# Editing a nanobody against a DsrE family protein

Target, a DsrE family protein from Levilactobacillus: MKLGVILESKDPETVWNALRFGVAGLEAGHAVHLFLMGGGVELATAGNARYDVTGELTRFETAGGTVLACGTCLKNRHLPSSPDCPAGTMTDCVDLVVWADKTVTF

Starting nanobody (both chains are numbered sequentially): QVQLQESGGGLVQPGGSLRLSCAASGFTSSTIRMSWVRQAPGEGREWVSSINVLFGIIYYADSVKGRFTIARDNVKNTLYLLMDSLKSDDTAVYYCAREGWFEDEYSWGQGTQVTVSS

The predicted pose of the binder on its target:
């Protein structure tokens, strides 16, 4: 099954659970793509001692998950893209929804 | 900075075929969406086709559907447009384009002229 995940929040628990959902989907044999927008583009700094976002992101990518970040949202926050989290557009978000069998937003 | 260079244009008779190529270089991040856009004399730019290689999704404008085929060689980082059943209305400069960080931002090549005339 193809799962599209949209993350709009920088709340540590929300970000952590979005990544946990993605990992669980990948481990069950589903394809999972994650798109970050709004506060979600701050994913790399969202974690804390209670919610290990960095560790869960590593698990997500190691299991074959991919991450795209809204380029406009990154620029508005003066944040860079990276090879592990490349910039995309709202058109790429639409393509994610067209690709997916199911979508979920955190 | 992304650099795009189109080639393969030329003069062709109606009903003929051409294959356009677009070499892409200078990428600092993954490029997942590329497009062909054309501009006829005295007109604005018209979107022709797009490919999203990450999701395996291809789009065509209604005016070219069934006649044009978009493809990308990810190893060579080259975009192709195979144009069949060409019509005089297809006469235009053809550009390959990469969508930038903003939804309204594109990186363009210099274009290649396609002329369909008897």
């Amino acid at each position: 099954m193809k799962l599209g995940v949209i993350l709009e929040s920088k709340d540590p628990e929300t970000v952590w659970n979005a990544l946990r959902f993605g990992v669980a989907g990948l481990e069950a044999g589903h394809a999972v793509h994650l798109f970050l927008m709004g506060g979600g583009v701050e994913l790399a700094t969202a974690g804390n001692a209670r919610y290990d976002v960095t560790g869960e992101l590593t698990r997500f990518e190691t299991a074959g998950g991919t991450v795209l970040a809204c380029g406009t949202c990154l620029k508005n926050r003066h944040l860079p893209s990276s090879p592990d989290c490349p910039a995309g557009t709202m058109t790429d978000c639409v393509d994610l929804v067209v690709w997916a069998d199911k979508t979920v937003t955190f | 900075q992304v650099q795009l260079q189109e080639s393969g244009g030329g003069l062709v008779q109606p009903g003929g075929s051409l294959r356009l190529s677009c070499a892409a270089s200078g990428f600092t991040s993954s490029t997942i969406r590329m497009s062909w856009v054309r501009q006829a004399p005295g007109e604005g730019r018209e979107w022709v086709s797009s490919i999203n290689v990450l999701f395996g999704i291809i789009y065509y404008a209604d005016s070219v559907k069934g006649r044009f085929t978009i493809a990308r060689d990810n190893v060579k980082n080259t975009l192709y447009l195979l144009m069949d059943s060409l019509k005089s209305d297809d006469t235009a400069v053809y550009y390959c384009a990469r969508e930038g960080w903003f939804e309204d931002e594109y990186s363009w090549g210099q274009g290649t002229q396609v002329t369909v005339s008897s």

The structures and binding changes described here were all computed by a model rather than measured.

## Step 1: Phe55Lys and Trp101Tyr

Basically, Phe55Lys with Trp101Tyr pushed predicted binding downward. In the starting binder, Phe55 in CDR2 lay against target His33, Asp95, Leu96 and Trp99, while Trp101 in CDR3 met target Pro80, Ser81 and Ala87. The variant could not be placed reliably on the target. Putting a charged lysine against a largely nonpolar patch may have been costly, but the two edits were not separated. The starting design remained the parent sequence.

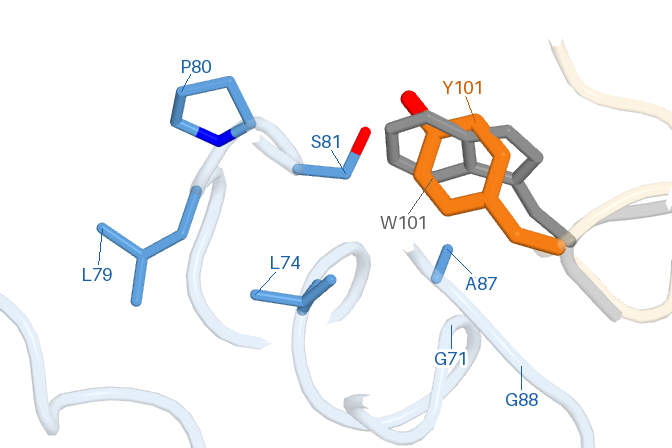
Trp101Tyr is shown with the old side chain in gray, the new one in orange, and target residues including Pro80, Ser81 and Ala87 in blue. The close-ups each come from a single predicted structure, whose polar contacts are dashed; a bond that most other predictions lack is treated as absent in the text.

## Step 2: Ile57Leu

Checked in silico, Ile57Leu looked like a binder upgrade. In CDR2, Ile57 had touched Asp95, Val98 and Trp99 on a target helix, and leucine kept only Asp95 and Val98. Elsewhere, binder Glu99 gained a hydrogen bond to target Thr91, while binder Ile32 and Arg33 lost contact with target Asp92.

Leucine branches farther from the backbone than isoleucine and may have fitted the helix more comfortably, although the contacts alone did not explain the gain. This variant became the parent sequence.

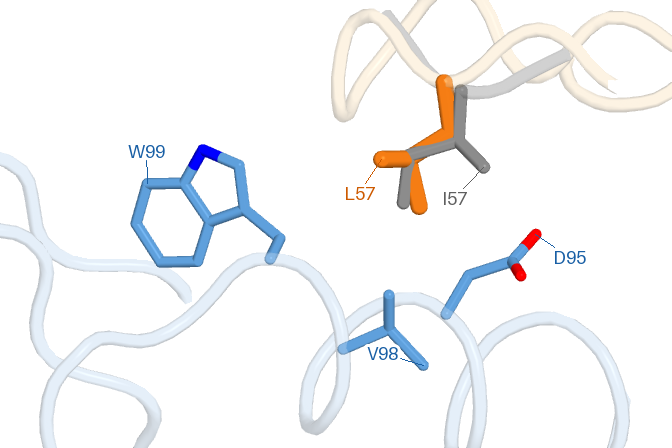
Ile57Leu is shown beside target Asp95, Val98 and Trp99.

## Step 3: Glu99His and Trp101Phe

The predicted outcome of Glu99His with Trp101Phe for engagement of the target was essentially no change. In CDR3, histidine gave up the hydrogen bonds that Glu99 had made to target Thr89 and Thr91, and the smaller ring at 101 kept target Ala87 but lost Ser81. Gains elsewhere may have compensated, including a restored salt bridge between binder Arg33 and target Asp92. Neither edit was kept.

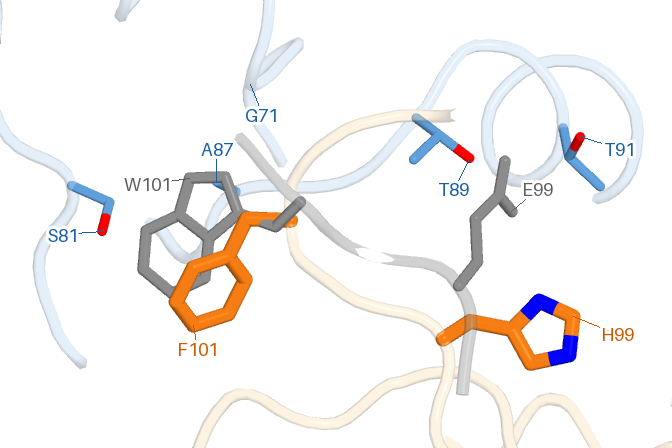
Glu99His and Trp101Phe are shown with target Gly71, Ser81, Ala87, Thr89 and Thr91.

## Step 4: Ser29Leu and Leu57Trp

Ser29Leu with Leu57Trp pushed modelled binding sharply downward. Ser29 in CDR1 had made no lasting contact, whereas binder Leu57 had rested on target Asp95 and Val98. No trustworthy complex emerged. A bulky indole crowding the helix was a plausible cause, though an effect of the CDR1 edit could not be excluded. The parent sequence stood.

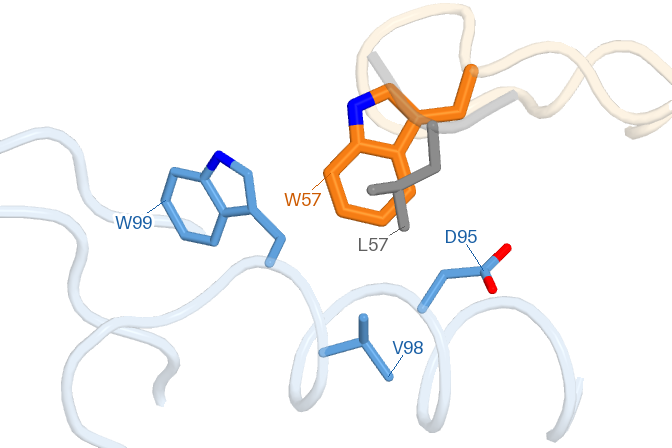
Leu57Trp is shown beside target Asp95, Val98 and Trp99.

## Step 5: Leu54Val

In silico, Leu54Val looked like a major binder downgrade. Leu54 in CDR2 had reached His33 and Leu68 on the target's strands, and with valine the model found no convincing binding position. Valine is also hydrophobic, but it is shorter and branches next to the backbone, so reach or shape probably mattered here. The edit was dropped.

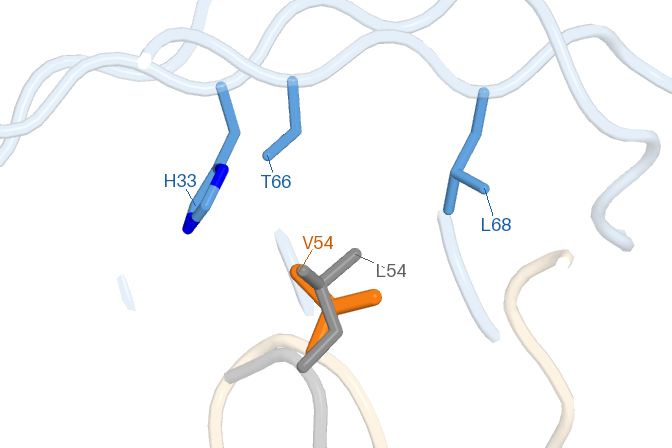
Leu54Val is laid onto the parent sequence's pose near target His33, Thr66 and Leu68.

## Step 6: Asn52His and Gly100Asp

The computed outcome of Asn52His with Gly100Asp was an improvement in target engagement. Asn52 in CDR2 had hydrogen-bonded to target Asp92 and Asp95. Histidine lay against both and kept the bond to Asp95. In CDR3, Gly100 had only grazed target Thr89, and aspartate found no steady partner.

Binder Ile32 and Arg33 gained contacts with target Asp92, while binder Leu54 left target Leu68. The benefit could have come from the histidine's packing or from an indirect effect of aspartate on loop shape. Both edits entered the parent sequence.

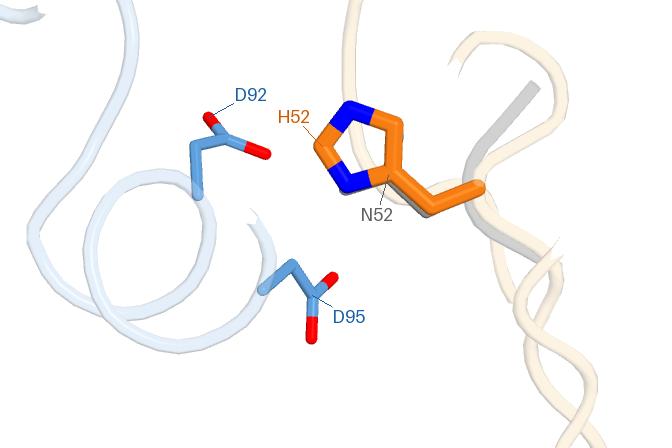
Asn52His is shown with target Asp92 and Asp95.

## Step 7: Glu99Tyr

Basically, Glu99Tyr drove predicted binding far downward. Binder Glu99 had hydrogen-bonded to target Thr89 and Thr91, and the variant had no dependable placement. Histidine had lost those bonds in step 3 without a net penalty, albeit alongside another edit, so tyrosine's larger ring may have been the greater problem. The parent sequence was unchanged.

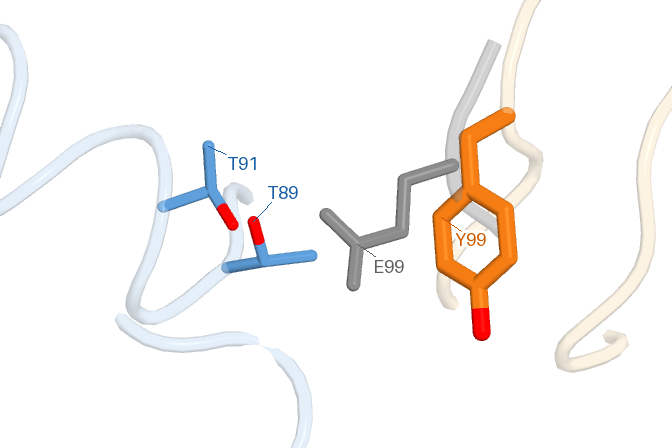
Glu99Tyr is shown with target Thr89 and Thr91.

## Step 8: His52Asn and Leu54Ile

Checked computationally, His52Asn with Leu54Ile looked like a severe downgrade. Binder His52 had contacted target Asp92 and Asp95, and binder Leu54 had touched target His33. The new arrangement was too uncertain to read. Because asparagine had served at 52 in earlier designs, suspicion fell on isoleucine, which branches next to the backbone as valine does. Neither edit was carried forward.

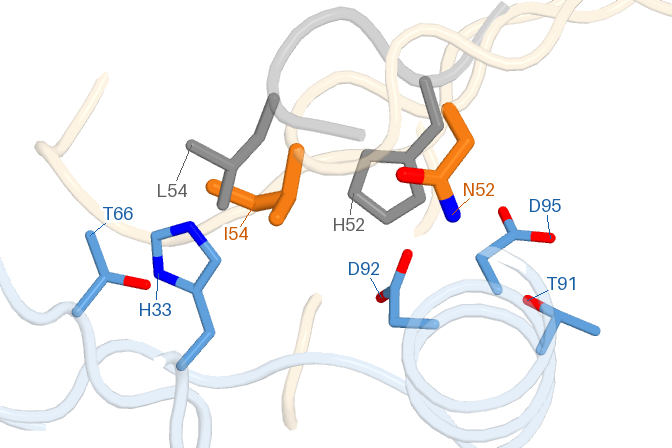
His52Asn and Leu54Ile are laid onto the parent sequence's pose near target His33, Thr66, Asp92 and Asp95.

## Step 9: Tyr59Ile

The predicted outcome of Tyr59Ile for engagement of the target was a large loss. Tyr59 in CDR2 had hydrogen-bonded to target Asp95, and the model could not settle on a complex for the variant. Isoleucine has neither tyrosine's reach nor a hydroxyl to offer a carboxylate, which likely explained the result. Tyr59 stayed.

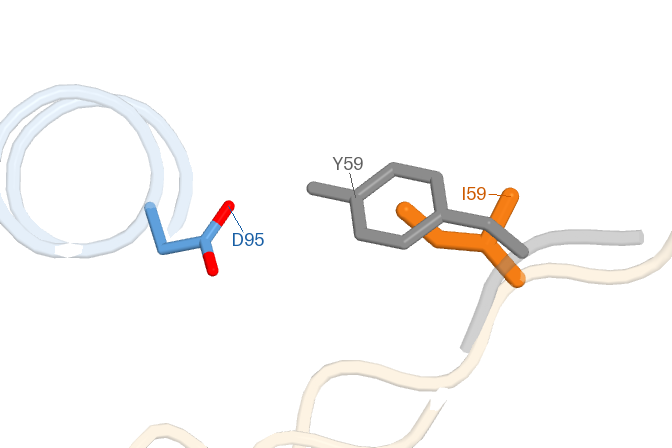
Tyr59Ile is shown beside target Asp95.

## Step 10: Glu99Tyr and Trp101Tyr

Together, Glu99Tyr and Trp101Tyr pushed expected binding steeply downward. In the parent sequence, Glu99 had engaged target Thr89 and Thr91, and Trp101 had leaned on target Gly71 and Ala87. The variant gave no credible bound structure. Since Glu99Tyr alone had already been very damaging, this step revealed little about tyrosine at 101. Both edits were discarded.

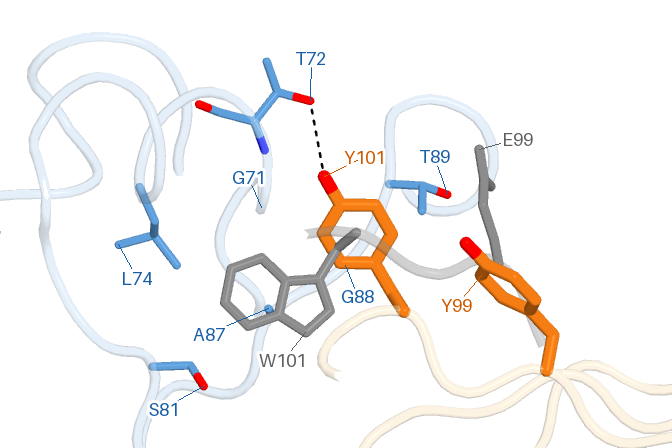
Glu99Tyr and Trp101Tyr are shown with target residues including Gly71, Ala87 and Thr89.

## Step 11: Ser30Gly and Glu103Asp

In silico, Ser30Gly with Glu103Asp looked like a substantial downgrade. Neither Ser30 in CDR1 nor Glu103 in CDR3 had held a steady target contact in the parent sequence, and the variant's placement was uncertain, so contacts did not explain the loss. Glycine adds backbone flexibility and aspartate shortens an acidic side chain, and either might have disturbed a loop. The parent sequence was retained.

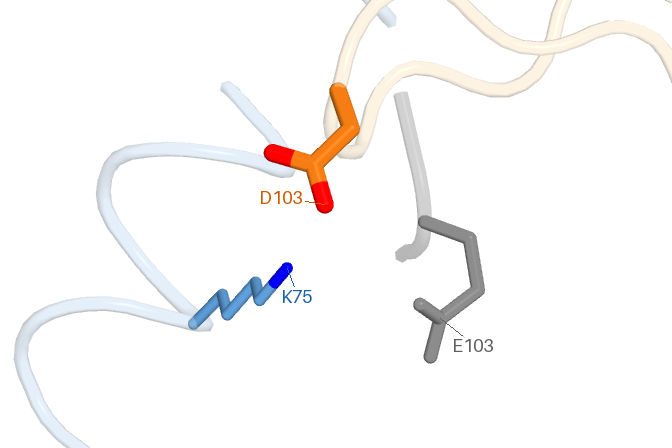
Glu103Asp is laid onto the parent sequence's pose near target Lys75.

## Step 12: His52Asn and Trp101Ala

The modelled outcome of His52Asn with Trp101Ala was a large improvement in target engagement. Binder Trp101 had rested on target Gly71 and Ala87. Alanine sat against target Ala87 and Gly88, and its backbone hydrogen-bonded to the backbone of target Thr72. The restored binder Asn52 bonded to both target Asp92 and Asp95, where histidine had bonded only to Asp95.

Binder Leu54, Tyr59 and Phe102 gained packing against target Leu68, Asp95 and Ala87, respectively, though binder Arg33 lost a backbone hydrogen bond to target Asp92. Removing the indole may have let CDR3 settle closer, but neither edit was tested alone. Both entered the parent sequence.

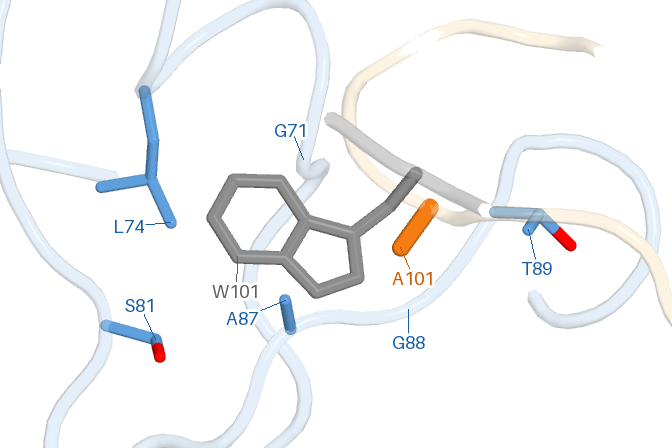
Trp101Ala is shown with target residues including Gly71, Ala87 and Gly88.

## Step 13: Arg33Lys and Glu103Tyr

Basically, Arg33Lys with Glu103Tyr moved predicted binding downward. In CDR1, lysine preserved arginine's salt bridge to target Asp95 but lost its packing against target Thr91. Binder Glu103 had by now formed a salt bridge with target Lys75, which tyrosine replaced with simple packing. Either loss could have outweighed a new hydrogen bond between binder Asp104 and target Thr72. Neither edit was kept.

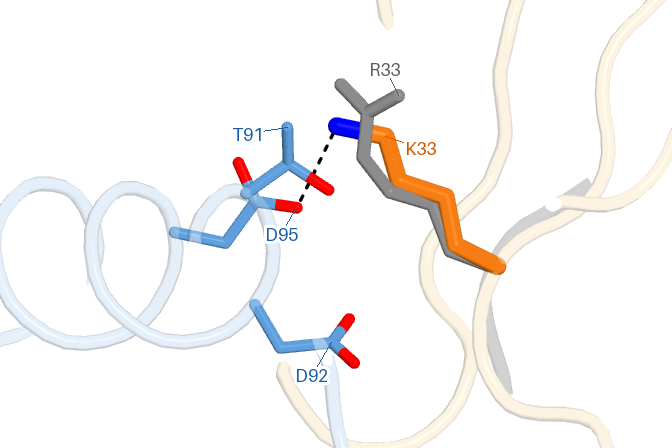
Arg33Lys is shown with target Thr91, Asp92 and Asp95.

## Step 14: Arg33His and Phe55Val

Checked in silico, Arg33His with Phe55Val looked like a major downgrade. Histidine at binder position 33 still touched target Thr91, but offered target Asp95 a hydrogen bond in place of a salt bridge. Valine at 55 kept target Asp95 and Trp99 but no longer reached the target's His33 or Leu96.

Binder Asn52 also lost its bond to target Asp92, while binder Leu57 picked up target Trp99. Weaker charge pairing and reduced hydrophobic coverage may both have contributed. The parent sequence stood.

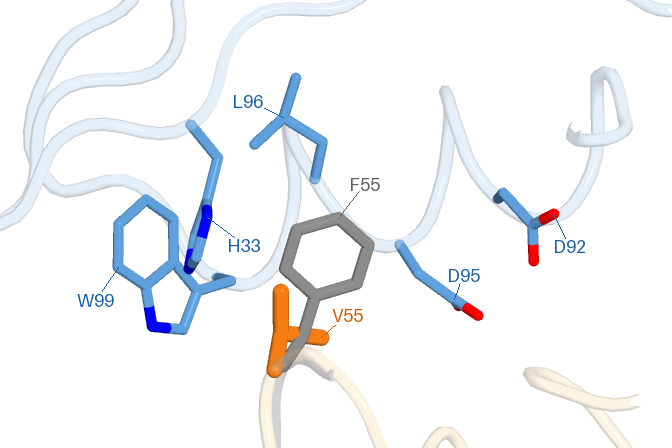
Phe55Val is shown with target His33, Asp92, Asp95, Leu96 and Trp99.

## Step 15: Glu99Tyr

In this parent sequence, the computed outcome of Glu99Tyr was a large loss of target engagement. Tyrosine still lay against target Thr89 but lacked glutamate's hydrogen bond to target Thr91. The backbone bond between binder Ala101 and target Thr72 disappeared, binder Phe102 traded target Gly71 for Pro80 and Ser81, and binder Leu54 lost target Leu68.

A new salt bridge between binder Arg33 and target Asp92 did not make up the difference. These shifts suggested that the large ring displaced CDR3. The edit was rejected.

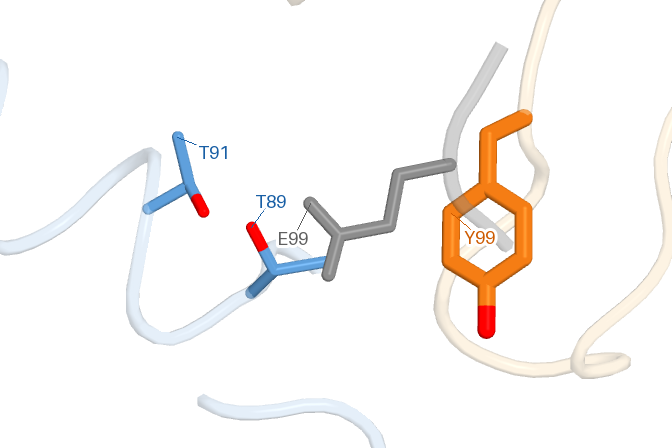
Glu99Tyr is shown beside target Thr89 and Thr91.

## Step 16: Leu57Lys and Glu99Gln

Leu57Lys with Glu99Gln sent predicted binding far downward. Binder Leu57 had covered target Asp95 and Val98, and binder Glu99 had met target Thr89 and Thr91. No reliable complex was obtained. Lysine may have suited the nonpolar valine poorly, while glutamine removed a charge beside the threonines, but their effects could not be separated. Both edits were dropped.

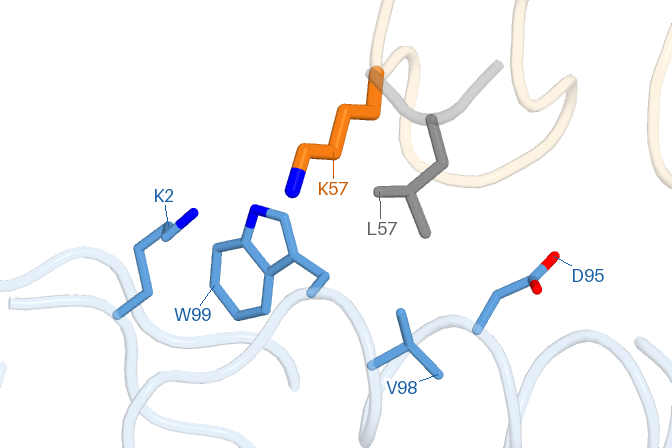
Leu57Lys is shown with target Lys2, Asp95, Val98 and Trp99.

## Step 17: Phe55Asn and Ala101Asn

In silico, Phe55Asn with Ala101Asn looked like a steep downgrade. Binder Phe55 had spanned target His33, Asp95, Leu96 and Trp99, while binder Ala101 had fitted against target Thr72, Ala87 and Gly88. The variant's binding position was unresolved. Asparagine removed an aromatic surface at one site and added polar bulk at the other, and either could have hurt. Neither edit was adopted.

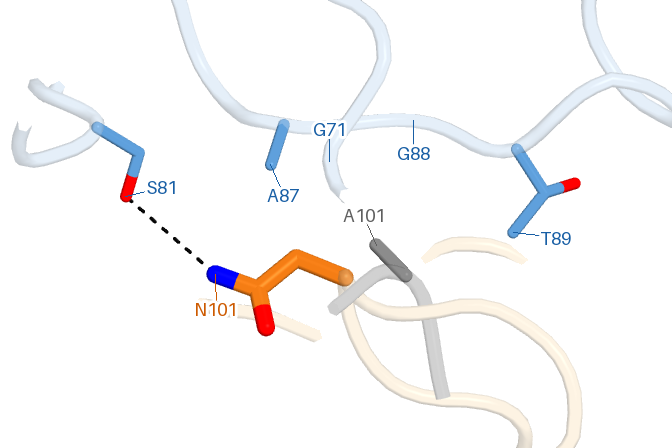
Ala101Asn is shown with target Gly71, Ser81, Ala87, Gly88 and Thr89.

## The resulting design

The best design came from step 12 and was predicted to bind far better than the start. It carried Ile57Leu, Gly100Asp and Trp101Ala, with position 52 back at asparagine, and its interface was modelled with confidence.

Final sequence: QVQLQESGGGLVQPGGSLRLSCAASGFTSSTIRMSWVRQAPGEGREWVSSINVLFGLIYYADSVKGRFTIARDNVKNTLYLLMDSLKSDDTAVYYCAREDAFEDEYSWGQGTQVTVSS

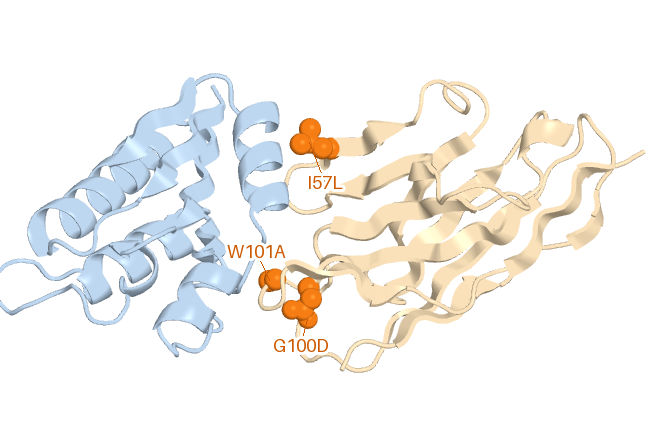
The whole final complex is shown with the target in pale blue, the binder in pale orange, and side chains that differ from the start as orange spheres.

## What the predictions favored

The predictions favored surrounding target Asp95 with a positive charge and hydrogen-bond donors, supplied by binder Arg33, Asn52 and Tyr59. Histidine was also accommodated at 52. Around this polar center they favored hydrophobic side chains on the binder: leucine at 54 against target His33 and Leu68, phenylalanine at 55 against target Leu96 and Trp99, and leucine at 57 against target Val98.

In CDR3, the favored combination placed Glu99 beside target Thr89 and Thr91, a small alanine at 101 with its backbone bonded to target Thr72, Phe102 against target Leu74 and its neighbors, and Glu103 opposite target Lys75. Binder Asp100 was carried along without a demonstrated role.

The clearest things to avoid, each tested alone, were valine at binder position 54, isoleucine at 59 and tyrosine at 99. Paired edits also argued, less directly, against replacing binder Arg33 or Glu103, isoleucine at 54, small or polar residues at 55, and bulky or charged residues at 57.